# Minibinder variants against a bacterial guanylate kinase-like domain-containing protein

The target was a bacterial guanylate kinase-like domain-containing protein.

Target sequence: MGTSQPPSRKLLVLVGPPGVGKKFCTLRLNGNHPMDIEILKTITTQPQRQIFDSLFYHTVSRETFQQRVAGGHLLEHDEFAGHWYGIERADAEALLKQKHGVVSATPQGAEALRQSGISTIIAYLTPASQSLIESNLRKKNEDPERLAMLRQAQMRFDRLPESAYDIAIYVKSPEAAEKELEERLRDYMELH

Starting binder sequence: SEAEKLLKEIKENLKEIEKLVEKPDEDEFKMQISFAEALYKENSIEGLKRQKKNTEELIKKAKQ

This is the structural model for those sequences.
Amino acid sequence: MGTSQPPSRKLLVLVGPPGVGKKFCTLRLNGNHPMDIEILKTITTQPQRQIFDSLFYHTVSRETFQQRVAGGHLLEHDEFAGHWYGIERADAEALLKQKHGVVSATPQGAEALRQSGISTIIAYLTPASQSLIESNLRKKNEDPERLAMLRQAQMRFDRLPESAYDIAIYVKSPEAAEKELEERLRDYMELH
Amino acid sequence: SEAEKLLKEIKENLKEIEKLVEKPDEDEFKMQISFAEALYKENSIEGLKRQKKNTEELIKKAKQ
Repeated sequence: MGTSQPPSRKLLVLVGPPGVGKKFCTLRLNGNHPMDIEILKTITTQPQRQIFDSLFYHTVSRETFQQRVAGGHLLEHDEFAGHWYGIERADAEALLKQKHGVVSATPQGAEALRQSGISTIIAYLTPASQSLIESNLRKKNEDPERLAMLRQAQMRFDRLPESAYDIAIYVKSPEAAEKELEERLRDYMELH
Repeated sequence: SEAEKLLKEIKENLKEIEKLVEKPDEDEFKMQISFAEALYKENSIEGLKRQKKNTEELIKKAKQ
């Protein structure tokens, strides 16, 4: 009578501007629910800024990235702020056999993931005020030209239509946002 | 306790990573310690085990 197939696993896709708290939410979700949620690393051409970035990214050369695209290995890829980001199909498929996943993406990347046939939950994290984003960006980015590039790129996350996401969270603090995200995720998955 | 042992191991791993990287970002290391301490305060044994695994992976990455 019952099926032997495992329950459908979902990929949680965090969409929001740099500095809004996506890495905090990712780490805390994995840390609070390590048996349920795993971090899906993305490949990027962004040079590693610090060792802890390797918890979220595999850094590759532009040439290697292009080879991955040309070979059809990526579920989606997109450019953001002068660097490329992409998701290995094999990594996503292997992860979702075991656990739910969490990954960050641009709005366009999130839509591509939804269209790919992977069961997705798109959570749109938007700052409660623009000053929150500016403060976090300045703490991590001292170069004025880099900051200007990030500000231009962050406009891609402004006022997404409701059709672009399943969950919307107004971020007053990363801690409160993560707690709200966990509460909302229980409508979509079991979290132990 | 198991949580105390895991927290100690995570902190030892973070110290090793700090020695291996050329220009350690002190604020990021403090944040990682704070995250492990939050898991400890919540008595999250599985979370602490995952963070121990994460810091072990970082040691391997730092040696490359």

All structures and binding effects described here were computed, and none is an experimental measurement.

## 1. Glu46 to Val

Mutating Glu46 to Val, in the binder's third helix, weakened the modelled interaction. Valine kept glutamate's contacts with target Pro34 and Met35, although binder Asn54 lost contact with target Leu55. A small hydrophobic side chain apparently could not replace the longer, acidic one. The starting sequence remained the working design.

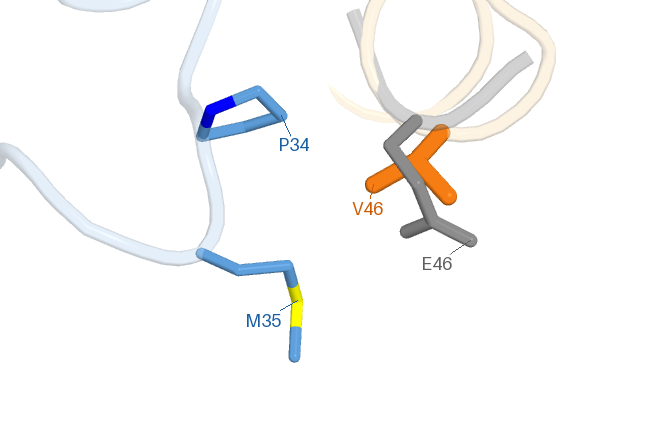
Glu46 to Val beside target Pro34 and Met35, with the old side chain in gray, the new one in orange and target residues in blue. Each close-up shows one of several predicted models, with close polar atoms joined by dashes; a bond that most other predictions lack is treated as absent in the text.

## 2. Ala62 to Phe

Ala62 to Phe, near the end of helix 3, was predicted to impair binding. The ring rested against target Ile51, which alanine had only grazed, and binder Asp25 gained a hydrogen bond to target Gln50. However, binder Lys61 lost contact with Ile51, so the added bulk may have displaced a neighbor. The mutation was dropped.

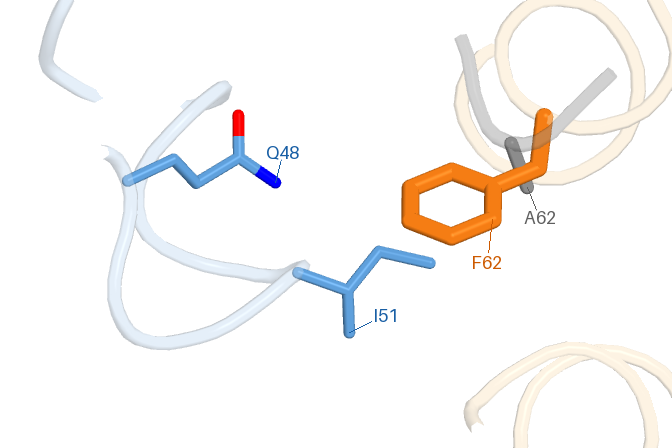
Ala62 to Phe, shown with target Gln48 and Ile51.

## 3. Glu42 to Asp

With Glu42 mutated to Asp in helix 2, the variant was expected to be a weaker binder and was not kept. Both side chains only brushed target Asn32. Aspartate retains the charge but has less reach and favors helices less; the contacts themselves offered no explanation.

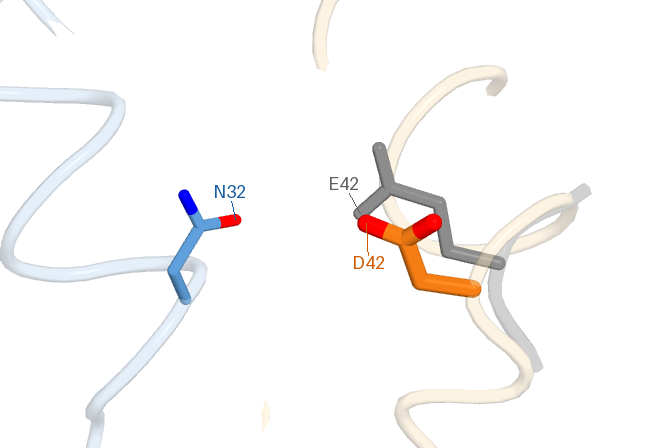
Glu42 to Asp, shown with target Asn32.

## 4. Glu46 to Lys

The modelled interaction became weaker when Glu46 was mutated to Lys. This charge reversal preserved the contact with target Pro34 but gave up Met35. Since valine had kept both and also fared worse, the missing contact was probably not the whole cause. Glu46 was retained.

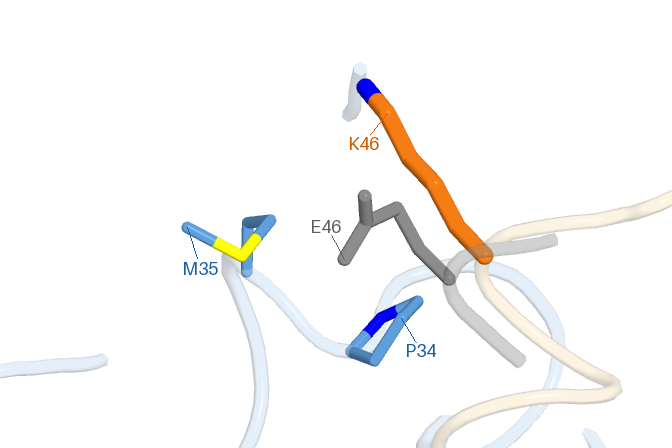
Glu46 to Lys, shown with target Pro34 and Met35.

## 5. Glu46 to Tyr

Glu46 to Tyr was predicted to impair binding. The aromatic side chain lay against target Met35 but no longer against Pro34, so its larger surface brought no broader contact. The working design was unchanged.

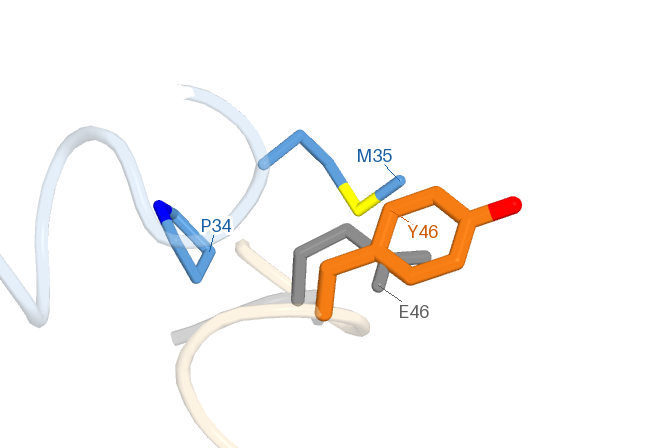
Glu46 to Tyr, shown with target Pro34 and Met35.

## 6. Glu46 to Arg

Mutating Glu46 to Arg gave a variant expected to be a weaker binder, and it was set aside. Arginine held target Met35 and lost Pro34. Valine, lysine, tyrosine and arginine all removed the negative charge, suggesting that it mattered, although Glu46 had shown no salt bridge to the target.

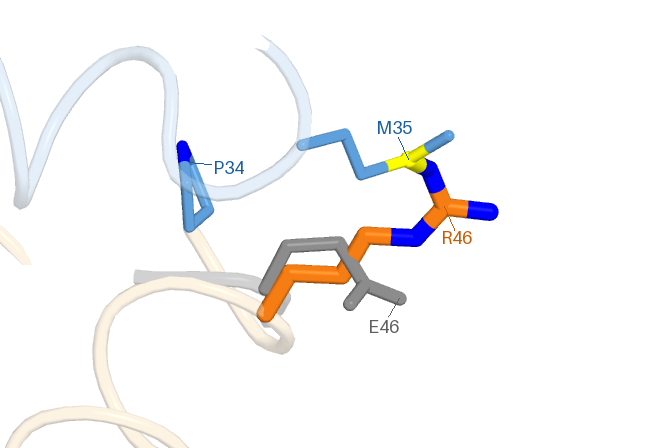
Glu46 to Arg, shown with target Pro34 and Met35.

## 7. Ala38 to Val

Ala38 to Val, in helix 2, made the modelled interaction weaker. Either residue made only marginal contact with target Arg28. Valine's branched side chain suits a helix less well than alanine, a possible cost with no new contact to offset it. Ala38 stayed.

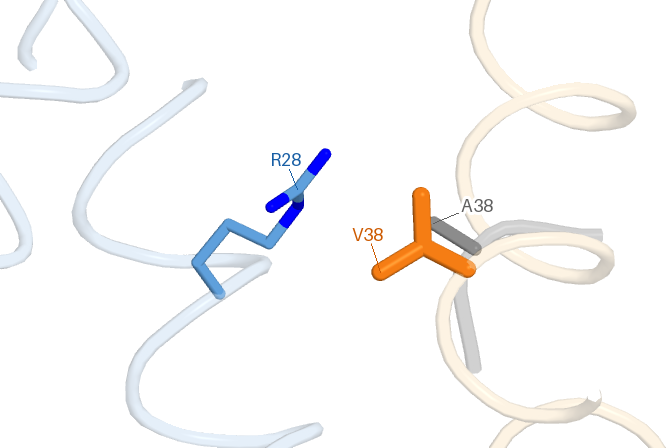
Ala38 to Val, shown with target Arg28.

## 8. Glu28 to Gln, Phe29 to Val, Gly47 to Asn and Leu58 to His

Together, Glu28 to Gln, Phe29 to Val, Gly47 to Asn and Leu58 to His were predicted to impair binding severely. The variant could not be placed reliably on the target and was discarded.

In the working design, Glu28 and Phe29 of helix 2 both met target Phe52, and Glu28 also formed a hydrogen bond to target Gln50 and a salt bridge with Lys140. In helix 3, Gly47 skimmed target Gly31 and Pro34, while Leu58 covered Ile51, Phe52 and Leu55. Shrinking Phe29 and making position 58 polar may have disrupted the hydrophobic contact, and asparagine may have crowded position 47, but no single cause was isolated.

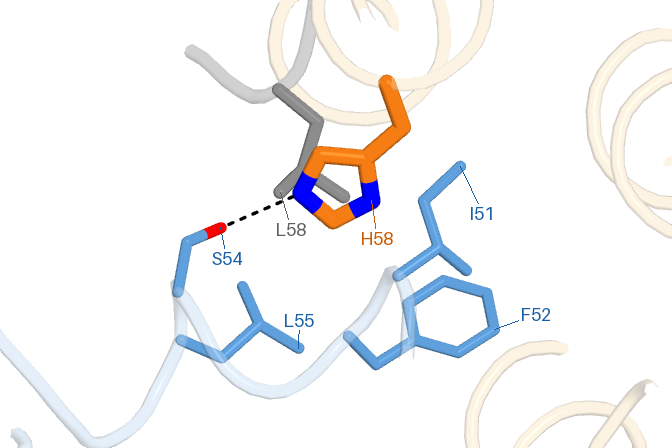
Leu58 to His, shown with target Ile51, Phe52, Ser54 and Leu55.

## 9. Glu28 to Arg, Asn54 to Asp, Leu58 to Ile and Ala62 to Tyr

Combining Glu28 to Arg, Asn54 to Asp, Leu58 to Ile and Ala62 to Tyr left the modelled interaction about the same, and the set was not adopted. Arg28 still touched target Gln50 and Phe52, but lost the hydrogen bond and placed a positive charge near the former salt bridge partner, Lys140. Asp54 stayed against target Leu55, and Ile58 preserved leucine's hydrophobic contacts.

Tyr62 settled against target Ile51, while binder Lys61 lost target Ile51 and Ser54 and binder Ile17 gained target Phe52. Gains and losses may have cancelled.

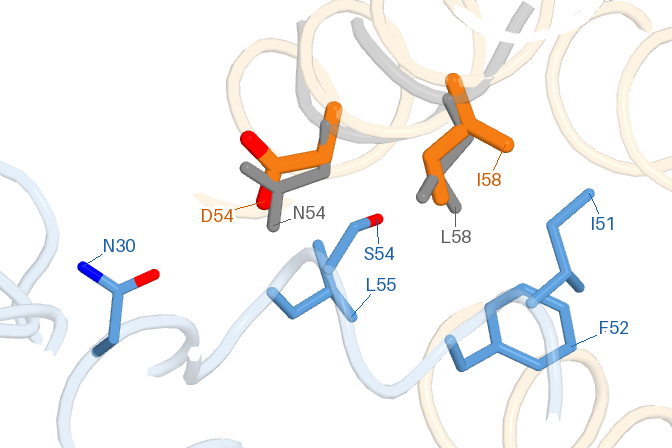
Leu58 to Ile and Asn54 to Asp, shown with target Asn30, Ile51, Phe52, Ser54 and Leu55.

## 10. Phe35 to Val

Phe35 to Val, in helix 2, had little effect on predicted binding and was not carried forward. Valine maintained the contacts with target Leu27 and Arg28, while binder Met31 reached target Lys23 and binder Ala38 closed on Arg28. An aromatic ring therefore seemed unnecessary against this target helix.

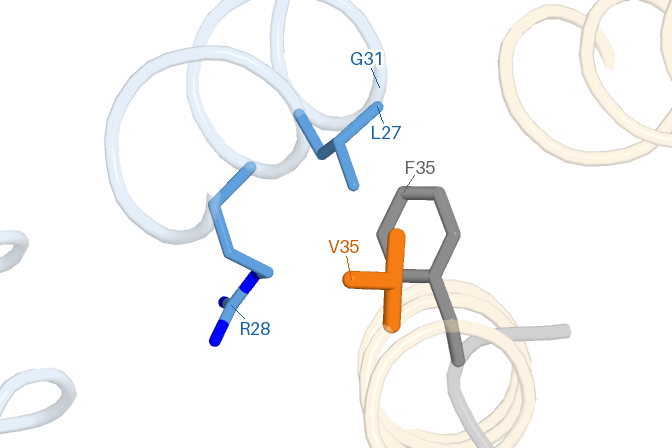
Phe35 to Val, shown with target Leu27, Arg28 and Gly31.

## 11. Lys61 to Glu

Lys61 to Glu, late in helix 3, was predicted to improve binding, and this variant became the working design. Glutamate touched target Ile51 and Ser54 just as lysine had, so the contacts did not account for the gain. A more favorable overall charge was one possible reason.

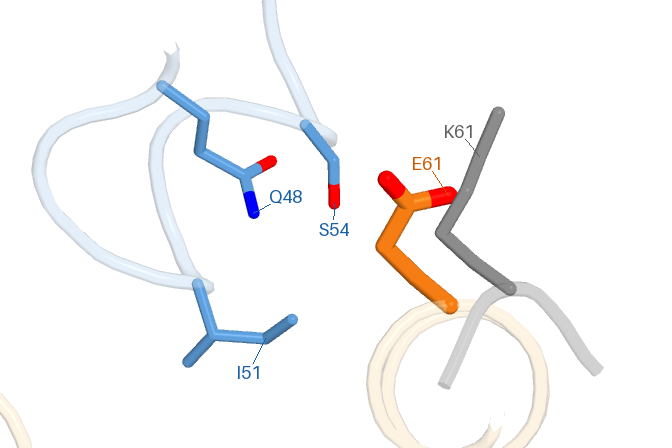
Lys61 to Glu, shown with target Gln48, Ile51 and Ser54.

## 12. Glu28 to Ser

After Glu28 was mutated to Ser, the modelled interaction was essentially unchanged. Serine packed less against target Gln50 but kept the hydrogen bond to it and the contact with Phe52. A short polar side chain appeared sufficient, but without a gain the working design kept Glu28.

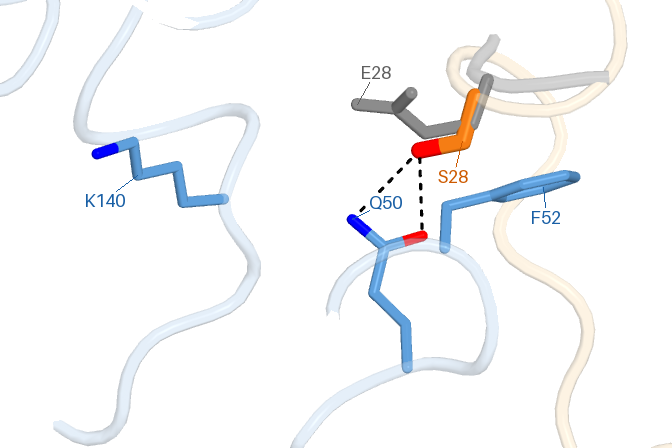
Glu28 to Ser, shown with target Gln50, Phe52 and Lys140.

## 13. Asn54 to His

The Asn54 to His variant, altered in helix 3, was expected to be a weaker binder and was dropped. Both residues lay against target Leu55, but other contacts shifted. Binder Phe35 exchanged target Gly31 for Phe24, binder Leu39 picked up Gly31, and binder Ala62 lost target Ile51. The larger ring may have changed how the binder sat.

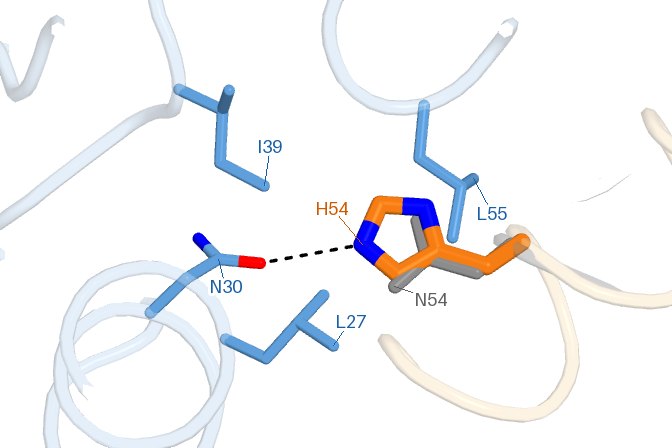
Asn54 to His, shown with target Leu27, Asn30, Ile39 and Leu55.

## 14. Ile17 to Glu

Mutating Ile17 to Glu in helix 1 weakened the modelled interaction. Isoleucine had rested on target Ile51, whereas glutamate only grazed Ile51 and Phe52. Binder Leu14 also lost Phe52, although binder Asp25 gained contact with target Gln50. A charged group probably suited this hydrophobic patch poorly, and Ile17 was retained.

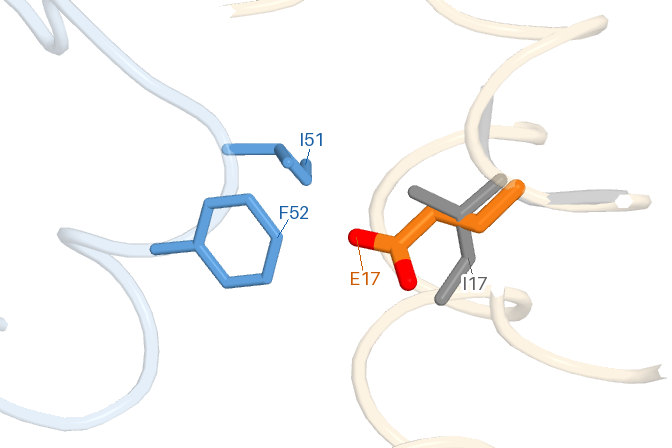
Ile17 to Glu, shown with target Ile51 and Phe52.

## 15. Arg50 to Gln

With Arg50 mutated to Gln in helix 3, the modelled interaction grew stronger, and the mutation joined Glu61 in the working design. Glutamine stayed against target Asn30 and Pro34 but gave up arginine's hydrogen bond to Asn30 and salt bridge with Glu38. Binder Asn54 now hydrogen-bonded to Asn30, and binder Phe35 traded target Leu27 for Asn32.

In the starting design, Arg50 had also been close to target Lys99. Relief of that repulsion, together with the new hydrogen bond, may have outweighed the lost salt bridge.

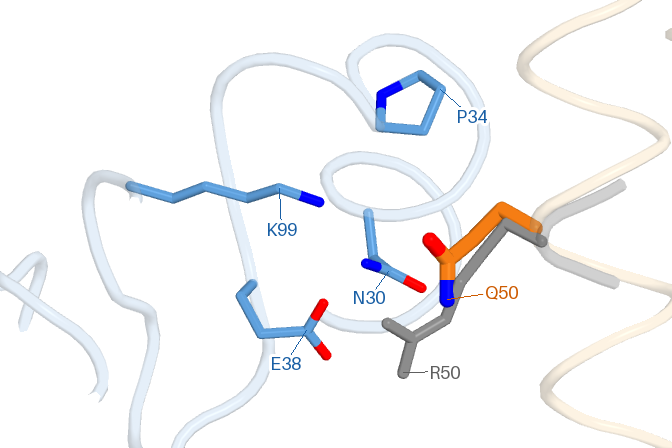
Arg50 to Gln, shown with target Asn30, Pro34, Glu38 and Lys99.

## 16. Glu28 to Ser

Glu28 to Ser, tested in the updated working design, made no clear difference to predicted binding and was not adopted. Here serine exchanged glutamate's salt bridge with target Lys140 for a hydrogen bond to target Gln50, while still touching Phe52. The salt bridge thus appeared replaceable.

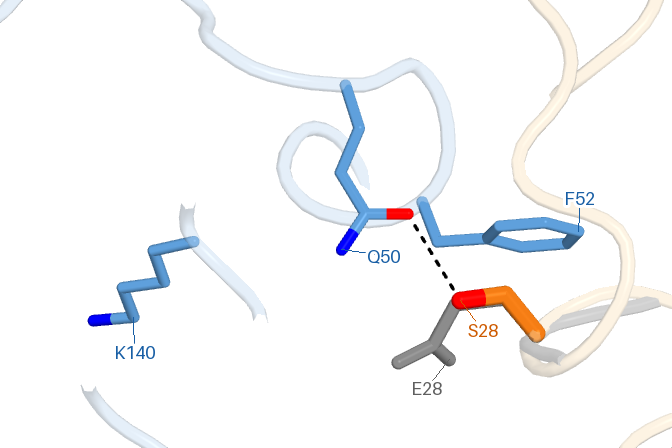
Glu28 to Ser, shown with target Gln50, Phe52 and Lys140.

## 17. Phe35 to Met, Gln50 to Met, Lys53 to Glu and Leu58 to Met

The variant carrying Phe35 to Met, Gln50 to Met, Lys53 to Glu and Leu58 to Met was expected to be a much weaker binder and was discarded. Met35 touched target Leu27 in place of Arg28, Gly31 and Asn32, and Met50 only brushed target Asn30 and Pro34. In helix 3, Lys53 had grazed target Glu38, whereas Glu53, now of the same charge as that residue, made no stable contact. Met58 kept leucine's partners.

Binder Asn54 also lost its hydrogen bond to Asn30, and binder Glu61 and Ala62 lost target Ser54 and Ile51, respectively. The interface seemed to loosen broadly, with no one mutation identifiable as the cause.

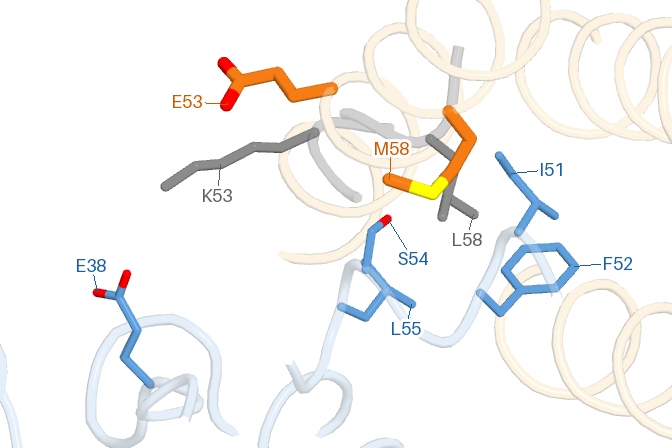
Leu58 to Met and Lys53 to Glu, shown with target Glu38, Ile51, Phe52, Ser54 and Leu55.

## 18. Lys23 to Asn, Gln32 to Met, Phe35 to Ile and Gln51 to Ile

Lys23 to Asn, Gln32 to Met, Phe35 to Ile and Gln51 to Ile were jointly predicted to improve binding, and all entered the working design. In helix 2, Met32 kept glutamine's contact with target Phe52 and added Leu27, while Ile35 met target Phe24, Leu27 and Arg28 instead of Arg28, Gly31 and Asn32. Binder Asn23, in a loop, grazed target Gln50 where lysine had made no lasting contact. Binder Ile51, in helix 3, lightly touched target Leu27 as well as Gly31.

Binder Met31 gained contact with target Lys23, and binder Glu28 formed a salt bridge to that lysine but also approached the like-charged target Asp53. Binder Leu14 and Glu46 lost target Phe52 and Met35, respectively. Fuller hydrophobic coverage around Leu27 was a plausible source of the gain, though the mutations were not tested separately.

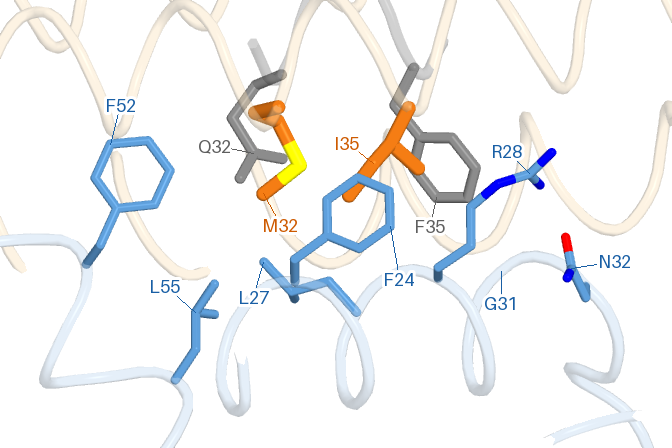
Phe35 to Ile and Gln32 to Met, shown with target Phe24, Leu27, Arg28, Gly31, Asn32, Phe52 and Leu55.

## Final design and what the predictions favored

Variant 18 was the best overall. It had a confidently modelled interface and was expected to be a much stronger binder than the starting design.

Final binder sequence: SEAEKLLKEIKENLKEIEKLVENPDEDEFKMMISIAEALYKENSIEGLKQIKKNTEELIKEAKQ

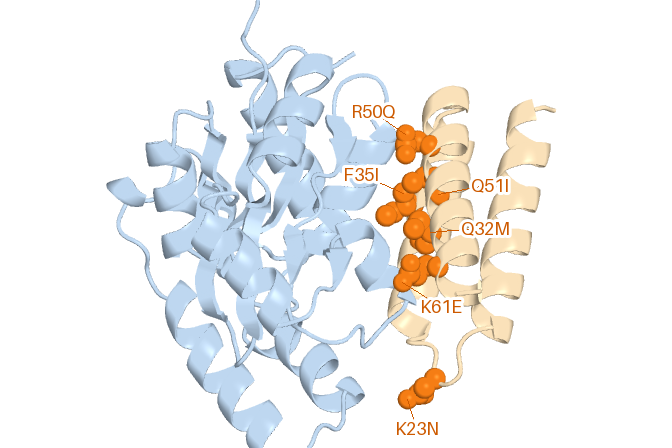
The final complex, with the target in pale blue, the binder in pale orange and side chains that differ from the start as orange spheres.

The predictions favored hydrophobic coverage of two neighboring target surfaces. Target Ile51, Phe52 and Leu55 were covered chiefly by binder Ile17, Val21, Phe29, Met32 and Leu58, and target Phe24 and Leu27 by binder Met31, Met32 and Ile35. A branched aliphatic side chain sufficed at position 35.

Around these surfaces, the predictions favored polar and acidic residues. Binder Gln50 and Asn54 hydrogen-bonded to target Asn30, and glutamate was preferred to lysine at position 61. Binder Asp25, Asp27, Glu28, Glu42 and Glu57 paired with target Lys140, Lys139, Lys23, Arg28 and Lys41, respectively, although position 28 had tolerated serine in earlier designs.

The models argued against a negative charge at binder position 17, replacing Glu46, shortening Glu42, and the bulkier Val38, His54 or Phe62. Combined changes that reduced hydrophobic coverage of target Phe52 or loosened contact with target Asn30 accompanied the largest predicted losses.